The target, a DUF5655 domain-containing protein from Actinomycetes (possibly a single domain of it): MAQQRPASAESTPEQVFSNSPERLRIYEAVGRALSGAVPATVHTTISQVAFRNRRGFAYVWNPRRHLKTDVPAVLSIVLPRRLESSRFKEIVHPSPGVWMHHLELRTVEDIDDEVAGWLEEAFAAAG

The starting binder, a nanobody: QVQLVESGGGLVQAGGSLRLSCAASGRISSSLNLGWFRQAPGKEREFVAAISLDKPNTYYADSVKGRFTISRDNAKNTVYLQMNSLKPEDTAVYYCAAMIMNFDDDVLVVSILYWGQGTQVTVSS

Here is the predicted structure of the unmutated complex.
Amino acid sequence: MAQQRPASAESTPEQVFSNSPERLRIYEAVGRALSGAVPATVHTTISQVAFRNRRGFAYVWNPRRHLKTDVPAVLSIVLPRRLESSRFKEIVHPSPGVWMHHLELRTVEDIDDEVAGWLEEAFAAAG
Amino acid sequence: QVQLVESGGGLVQAGGSLRLSCAASGRISSSLNLGWFRQAPGKEREFVAAISLDKPNTYYADSVKGRFTISRDNAKNTVYLQMNSLKPEDTAVYYCAAMIMNFDDDVLVVSILYWGQGTQVTVSS
């Protein structure tokens, strides 16, 4: 049975973030925060970079490609529960047991211990 | 800068059909998906269906599979939701949405970038 594939241009984080050093520094900081939350794999599509355990649990994307915005990057965190934090621009509940939390990232400092903790919880839940 | 305008809602008897339309004005990136959420009184908005703008992918919530069909007309920048075999449980405000989706795992919707204003669907017994 042939798998139906999306449009097949290979994608890199540089392409997702429009070769912007600013956006790439923020994306790379998410990767560094996850280095202690072993062993996420990375999957890059046209629109996003996904961090995966068994399943995807965190996604970094470039909002300027889709919206008129000055926000350099967005981190979307998947958990089986709704987090209570005013830091999220939007929280979406697309199915039972799946909560997507969208965090606008303006600087590398936005990826702090609290965010690292959320990412660790999300990684564990995606096992 | 992008507006999504729904139409086609209304009152219909159980077992009947309706066709919803969502016209997008402005430029929408082909990497996005257009689709539908719905919200019944006292409930959270829930995913219904989505279609890719640059791939032949469609996706449906389990509760509507086999009854609802999503399609698109790229020349008109319009997405349609054909709703057949309607049940009173389908009564809701239906919202068009432009969204980022991931089809590679269990997580379906990553973010919603634009919402429509909604169109009421009421299914009477």
């Amino acid at each position: 049975m042939a798998q139906q594939r999306p449009a097949s241009a290979e994608s890199t984080p540089e392409q997702v973030f429009s070769n912007s050093p600013e956006r790439l520094r923020i994306y790379e900081a998410v990767g560094r925060a996850l280095s202690g939350a072993v062993p996420a794999t990375v999957h890059t599509t046209i629109s996003q970079v996904a961090f995966r355990n068994r399943r995807g649990f965190a996604y970094v994307w470039n909002p300027r490609r889709h919206l008129k915005t000055d926000v350099p990057a967005v981190l979307s965190i998947v958990l089986p529960r709704r987090l209570e934090s005013s830091r999220f621009k939007e929280i979406v509940h697309p199915s039972p047991g799946v909560w997507m939390h969208h965090l606008e990232l303006r600087t590398v400092e936005d990826i702090d211990d609290e965010v690292a903790g959320w990412l660790e919880e999300a990684f564990a839940a995606a096992g | 800068q992008v507006q999504l305008v729904e139409s086609g809602g209304g009152l219909v008897q159980a077992g009947g059909s309706l066709r919803l339309s969502c016209a997008a004005s402005g430029r929408i990136s082909s990497s996005l998906n257009l689709g539908w959420f719905r919200q019944a009184p006292g409930k959270e908005r829930e995913f219904v269906a989505a279609i890719s703008l640059d791939k032949p992918n469609t996706y449906y919530a389990d509760s509507v599979k086999g009854r609802f069909t999503i399609s698109r007309d790229n020349a008109k920048n319009t997405v349609y939701l054909q709703m057949n075999s309607l049940k009173p449980e389908d009564t809701a405000v239906y919202y068009c949405a432009a969204m980022i989706m991931n089809f590679d795992d269990d997580v379906l919707v990553v973010s919603i970038l634009y919402w429509g204003q909604g169109t009421q669907v009421t299914v009477s017994s």

The site lay mostly on target strands carrying Q48, R52, Y59, W61, V78, E90, V92, M100 and H102, bordered by helical H66 and loop residues such as S47, L67 and P94. The starting nanobody engaged it chiefly through CDR3, with help from CDR1 and the framework. Numbering runs sequentially along each chain and follows no antibody scheme. All structures, and all verdicts on binding, came from computation rather than experiment.

In this binder, F103L was predicted to leave binding about the same. Neither side chain at this CDR3 position made steady contact with the target, which probably explains the tolerance. Binder D104 lost its hydrogen bond to target H43 at no apparent cost. The starting design was retained.

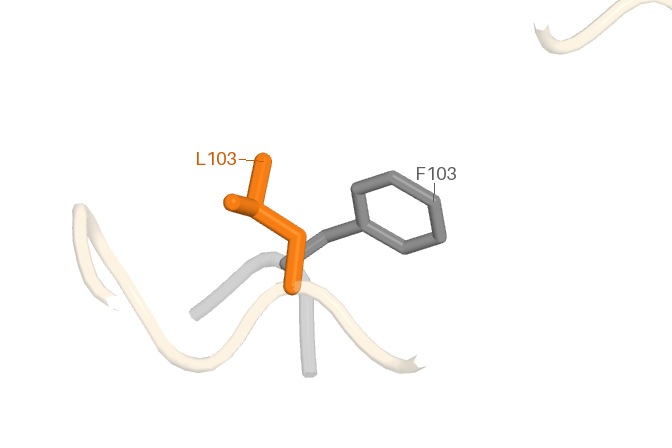
F103L, with no target residue near enough to draw; close-ups show old side chains in gray, new ones in orange and target residues in blue. Throughout, dashed lines are the polar contacts of just the one model drawn; the description keeps to bonds found in a majority of the models.

The Y114H variant was modelled as about as good a binder as the starting design. The CDR3 tyrosine had rested against target L67 and hydrogen-bonded to the backbone of target H66. Histidine kept only the L67 contact, while binder D104 traded its bond to target H43 for one to the backbone of target G56. The tyrosine's bond thus seemed dispensable, but the mutation was not kept.

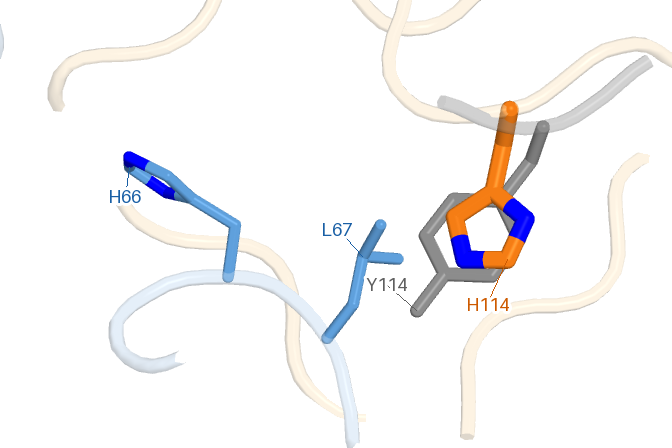
Y114H beside target H66 and L67.

For N102F, predicted binding was far better. The CDR3 asparagine had lain against target Y59 and hydrogen-bonded to it. With phenylalanine the pose shifted, and the ring settled against target S47, Q48 and W61, while binder D104 took over both interactions with Y59. Some contacts were lost, including that of binder I112 with target V92. A large nonpolar ring can cover surface that a small amide cannot, and this probably outweighed the losses. N102F became the best design so far.

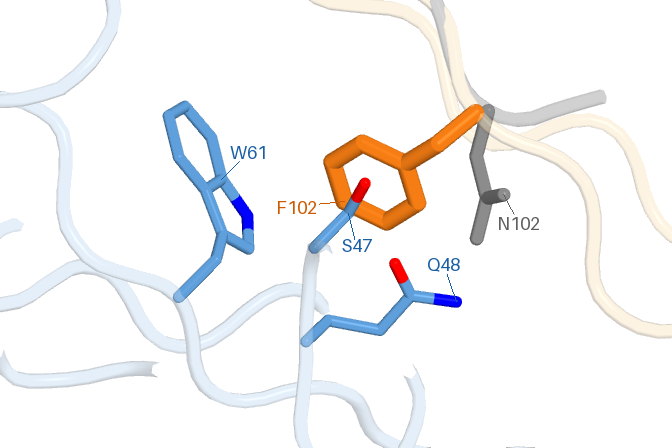
N102F with target S47, Q48 and W61, the old binder overlaid on the new pose.

Together, F102S/V107G sharply reduced predicted binding. Serine touched target Y59 instead of the S47, Q48 and W61 patch, and glycine gave up the contact that CDR3 V107 had made with Y59. The pose moved, and binder D104 lost its hydrogen bond to Y59. Both mutations removed nonpolar bulk, a plausible cause, though their shares could not be separated.

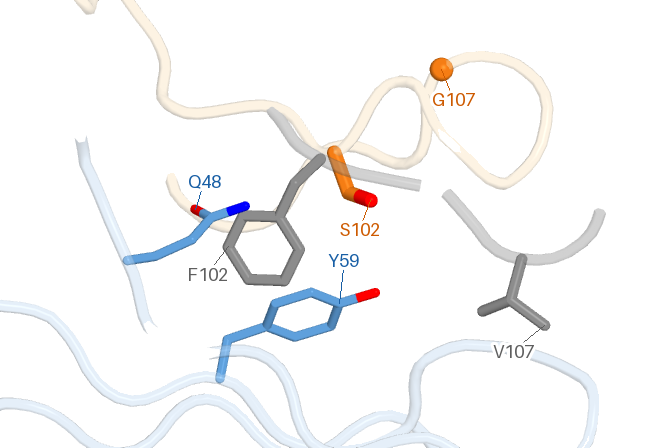
F102S/V107G with target Q48 and Y59, the old binder overlaid on the new pose.

The S111G variant was predicted to be a far worse binder than the best design so far. This CDR3 serine had fitted against target W61 and H102 and hydrogen-bonded to target E90. Glycine only grazed the two rings and had no hydroxyl to offer the carboxylate. Binder W115 picked up a bond to E90, apparently without compensating. The missing side chain, and perhaps a more flexible loop, could account for the drop.

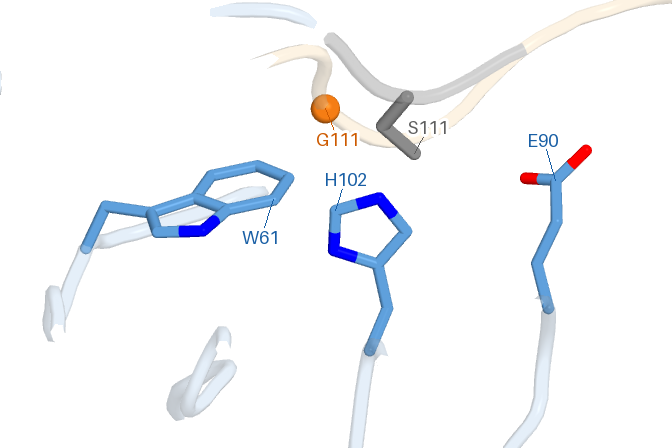
S111G among target W61, E90 and H102.

With F102Y/S111L, computed binding was worse. Tyrosine touched and hydrogen-bonded to target Q48 but lost S47 and W61. Leucine still met target W61 and H102, yet could not bond to E90, and the backbone bond from binder I112 to E90 also disappeared. Either the displaced ring or the weakened hold on E90 could have been responsible.

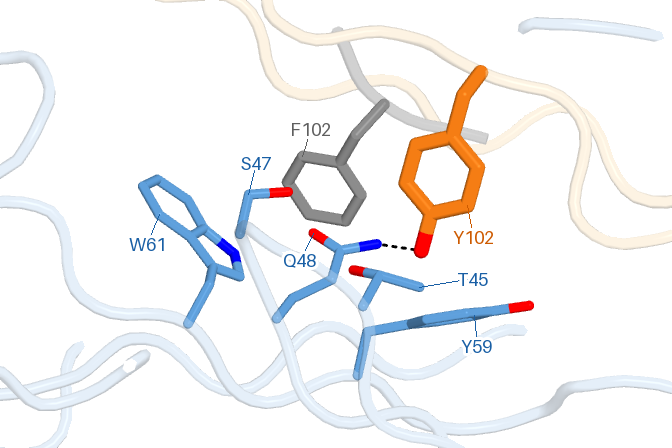
F102Y with target T45, S47, Q48, Y59 and W61.

The pair F102L/S111T lowered predicted binding by a wide margin. Leucine lay against target Q48 and Y59, away from W61. Threonine stayed against target W61 and H102 but made no bond to E90, despite having a hydroxyl. Its extra methyl may have turned that group the wrong way, although the loss of the ring at binder position 102 could matter as much.

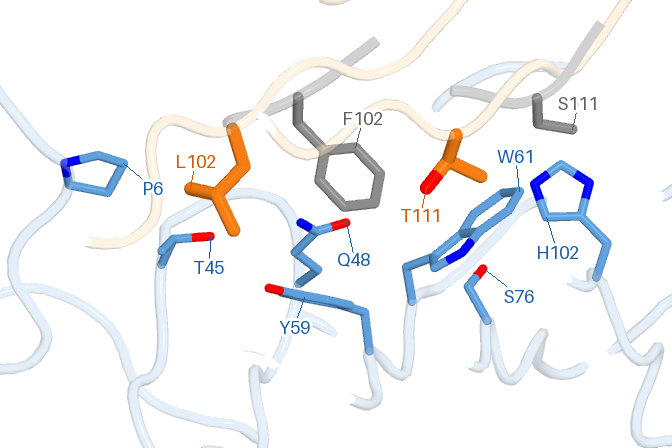
F102L/S111T with target P6, T45, Q48, Y59, W61, S76 and H102.

The I112T variant was modelled as a weaker binder than the best design so far. The CDR3 isoleucine had leaned on target E90 while bonding to it through the backbone. Threonine kept the backbone bond and added another hydrogen bond, but lost the close side-chain fit. A new hydrogen bond must repay the cost of stripping water from its partners, and here it seemingly did not make up for the lost nonpolar contact.

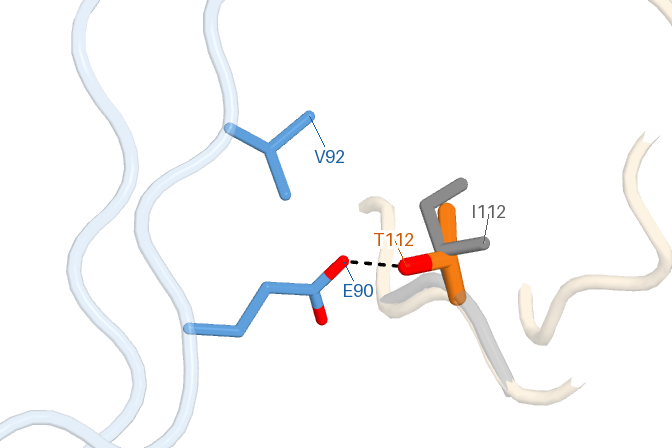
I112T beside target E90 and V92.

For F102Y/I112N, predicted binding was far worse. In a shifted pose, tyrosine moved to target H43, T45 and Y59 and hydrogen-bonded to R52. Asparagine was left with only glancing contact to target E90, V92 and H102, and binder D104 and V107 both let go of target Y59. Neither mutation was isolated, but once again a tyrosine had left W61 and a polar residue had failed to reproduce the fit of I112.

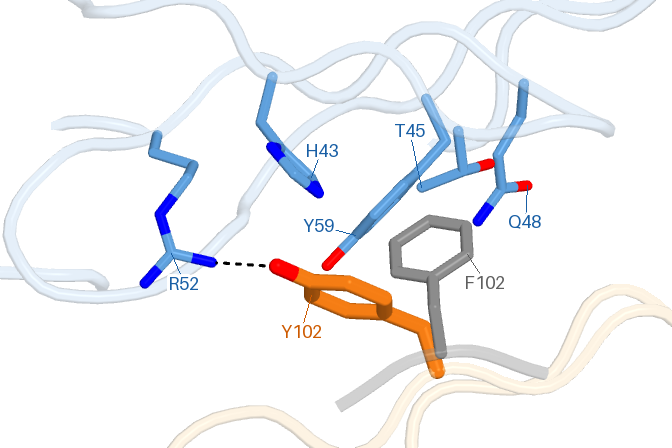
F102Y with target H43, T45, Q48, R52 and Y59, the old binder overlaid on the new pose.

R27E reduced predicted binding. This reversed a charge in CDR1, where neither residue touched the target steadily. The only contact lost was distant, between framework E44 and target H93. The contacts did not readily explain the result, though longer-range electrostatics might have contributed.

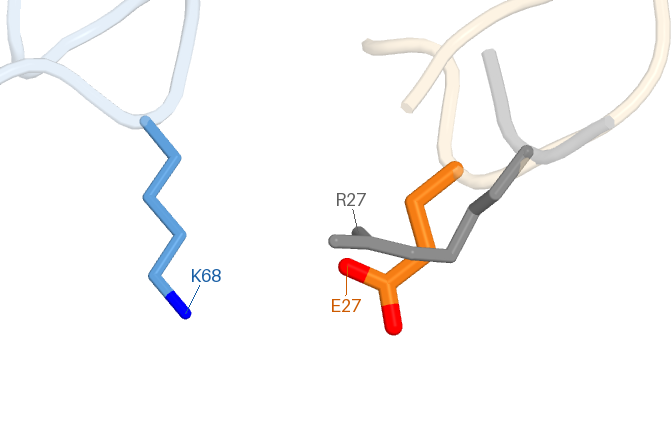
R27E with target K68.

The V110I/S111L variant was predicted to bind far less well than the best design so far. Isoleucine preserved the CDR3 valine's contact with target V92 and its backbone bond to target H102. Leucine again touched target W61 and H102 without bonding to E90. Framework E44 left target H93 for a salt bridge with target R82. The missing serine bond was a likely contributor, but crowding from two enlarged neighbors could not be excluded.

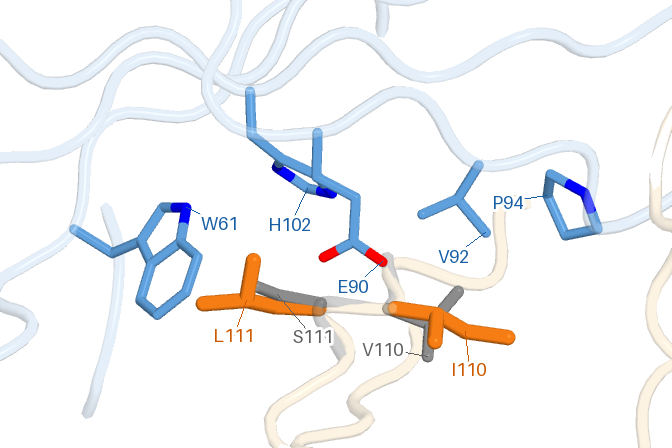
V110I/S111L with target W61, E90, V92, P94 and H102.

For L32N/V107M, computed binding was better. In CDR1, leucine had merely brushed target H66, whereas asparagine hydrogen-bonded to its backbone. In CDR3, methionine kept valine's contact with target Y59 and extended to target V78, as suits a longer, flexible nonpolar chain. Each mutation added an interaction, so neither could take sole credit. Both were carried forward with N102F as the best design so far.

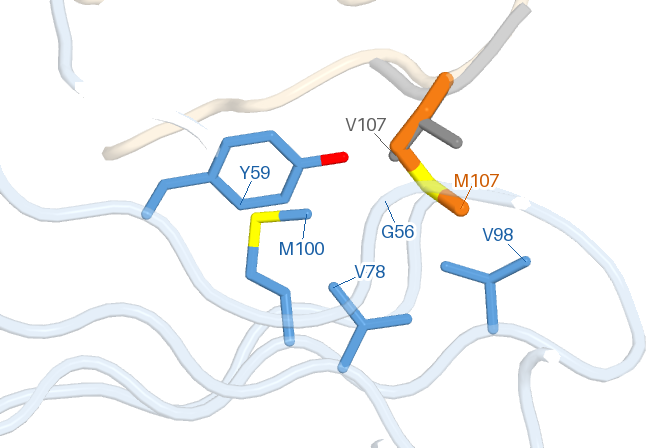
V107M with target G56, Y59, V78, V98 and M100.

In this new background, F102N/S111L weakened predicted binding. The phenylalanine had by now reached target H66 as well as S47, Q48 and W61. Asparagine hydrogen-bonded to S47 and Q48 but abandoned both aromatic partners. Leucine stayed against target W61 and H102, while the bonds from binder positions 111 and 112 to target E90 vanished. The new polar contacts apparently could not offset the combined losses.

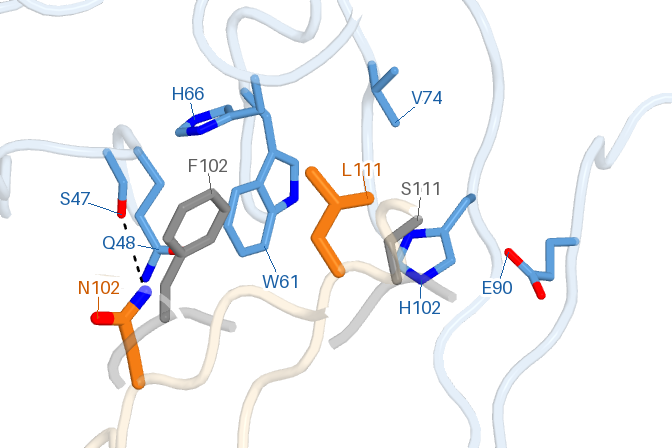
F102N/S111L with target S47, Q48, W61, H66, V74, E90 and H102.

The I100V variant was modelled as a worse binder than the best design so far. Both CDR3 side chains touched target W61 and H66, so the contacts alone did not explain the decline. Valine is one carbon smaller and may have filled the space beside those rings less snugly.

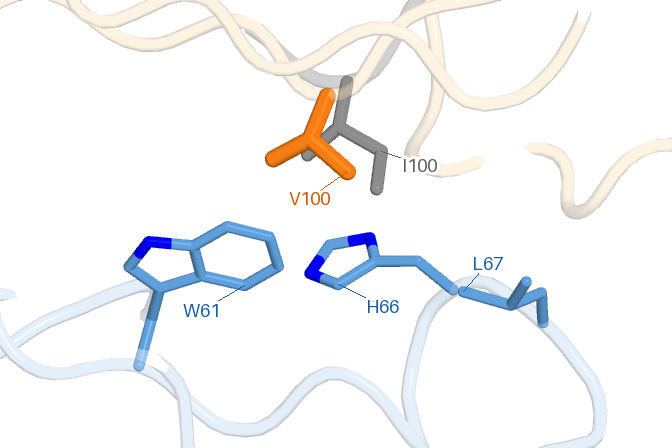
I100V with target W61, H66 and L67.

For L113F, predicted binding was also worse. The CDR3 leucine had rested on target L67. Phenylalanine kept that contact and added target H66, but binder V110 lost touch with target P94. The bulkier ring may have nudged the loop, so that a local gain came with a cost elsewhere.

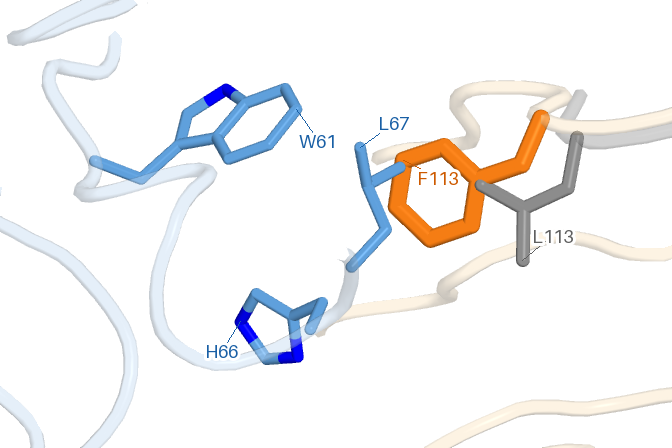
L113F with target W61, H66 and L67.

The best design overall, L32N/N102F/V107M, had a confidently modelled interface and was predicted to bind far better than the start: QVQLVESGGGLVQAGGSLRLSCAASGRISSSNNLGWFRQAPGKEREFVAAISLDKPNTYYADSVKGRFTISRDNAKNTVYLQMNSLKPEDTAVYYCAAMIMFFDDDMLVVSILYWGQGTQVTVSS

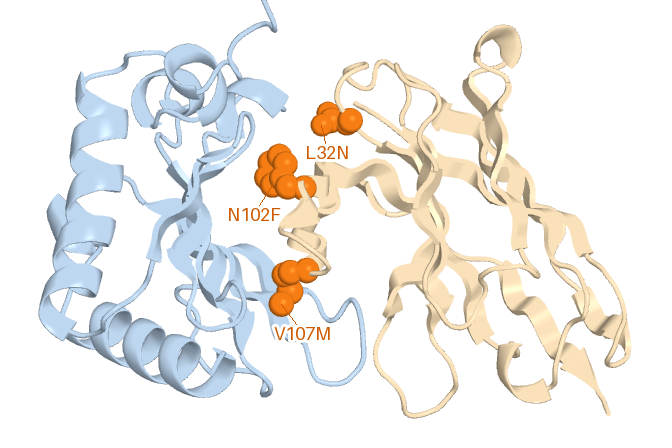
The final complex, with the target in pale blue, the binder in pale orange and the side chains that differ from the start as orange spheres.

For this target, the predictions favored a closely fitted, largely nonpolar CDR3 secured by well-placed hydrogen bonds. The clearest gain came from phenylalanine at binder position 102, against target S47, Q48, W61 and H66. Serine at 111 suited the spot between target W61 and H102, where it could bond to E90. Isoleucine was preferred at 100 and 112, and leucine at 113. Methionine at 107, reaching target Y59 and V78, was favored jointly with asparagine at 32, bonding to the target H66 backbone.

Around these, binder D104 held target R52 and Y59, binder V109 covered target Y59 and M100, and binder V110 made a backbone bond to target H102. Framework F37, E44 and F47 met the target's V92 to W99 stretch. Binder positions 103 and 114 each tolerated the substitution tried.

The predictions argued against glycine at binder position 111, a polar side chain at 112, a smaller one at 100, an aromatic one at 113 and glutamate at 27. Every other variant that replaced F102 or S111 also fared worse, although each carried two mutations. An added hydrogen bond or contact was not enough when it disturbed the existing fit.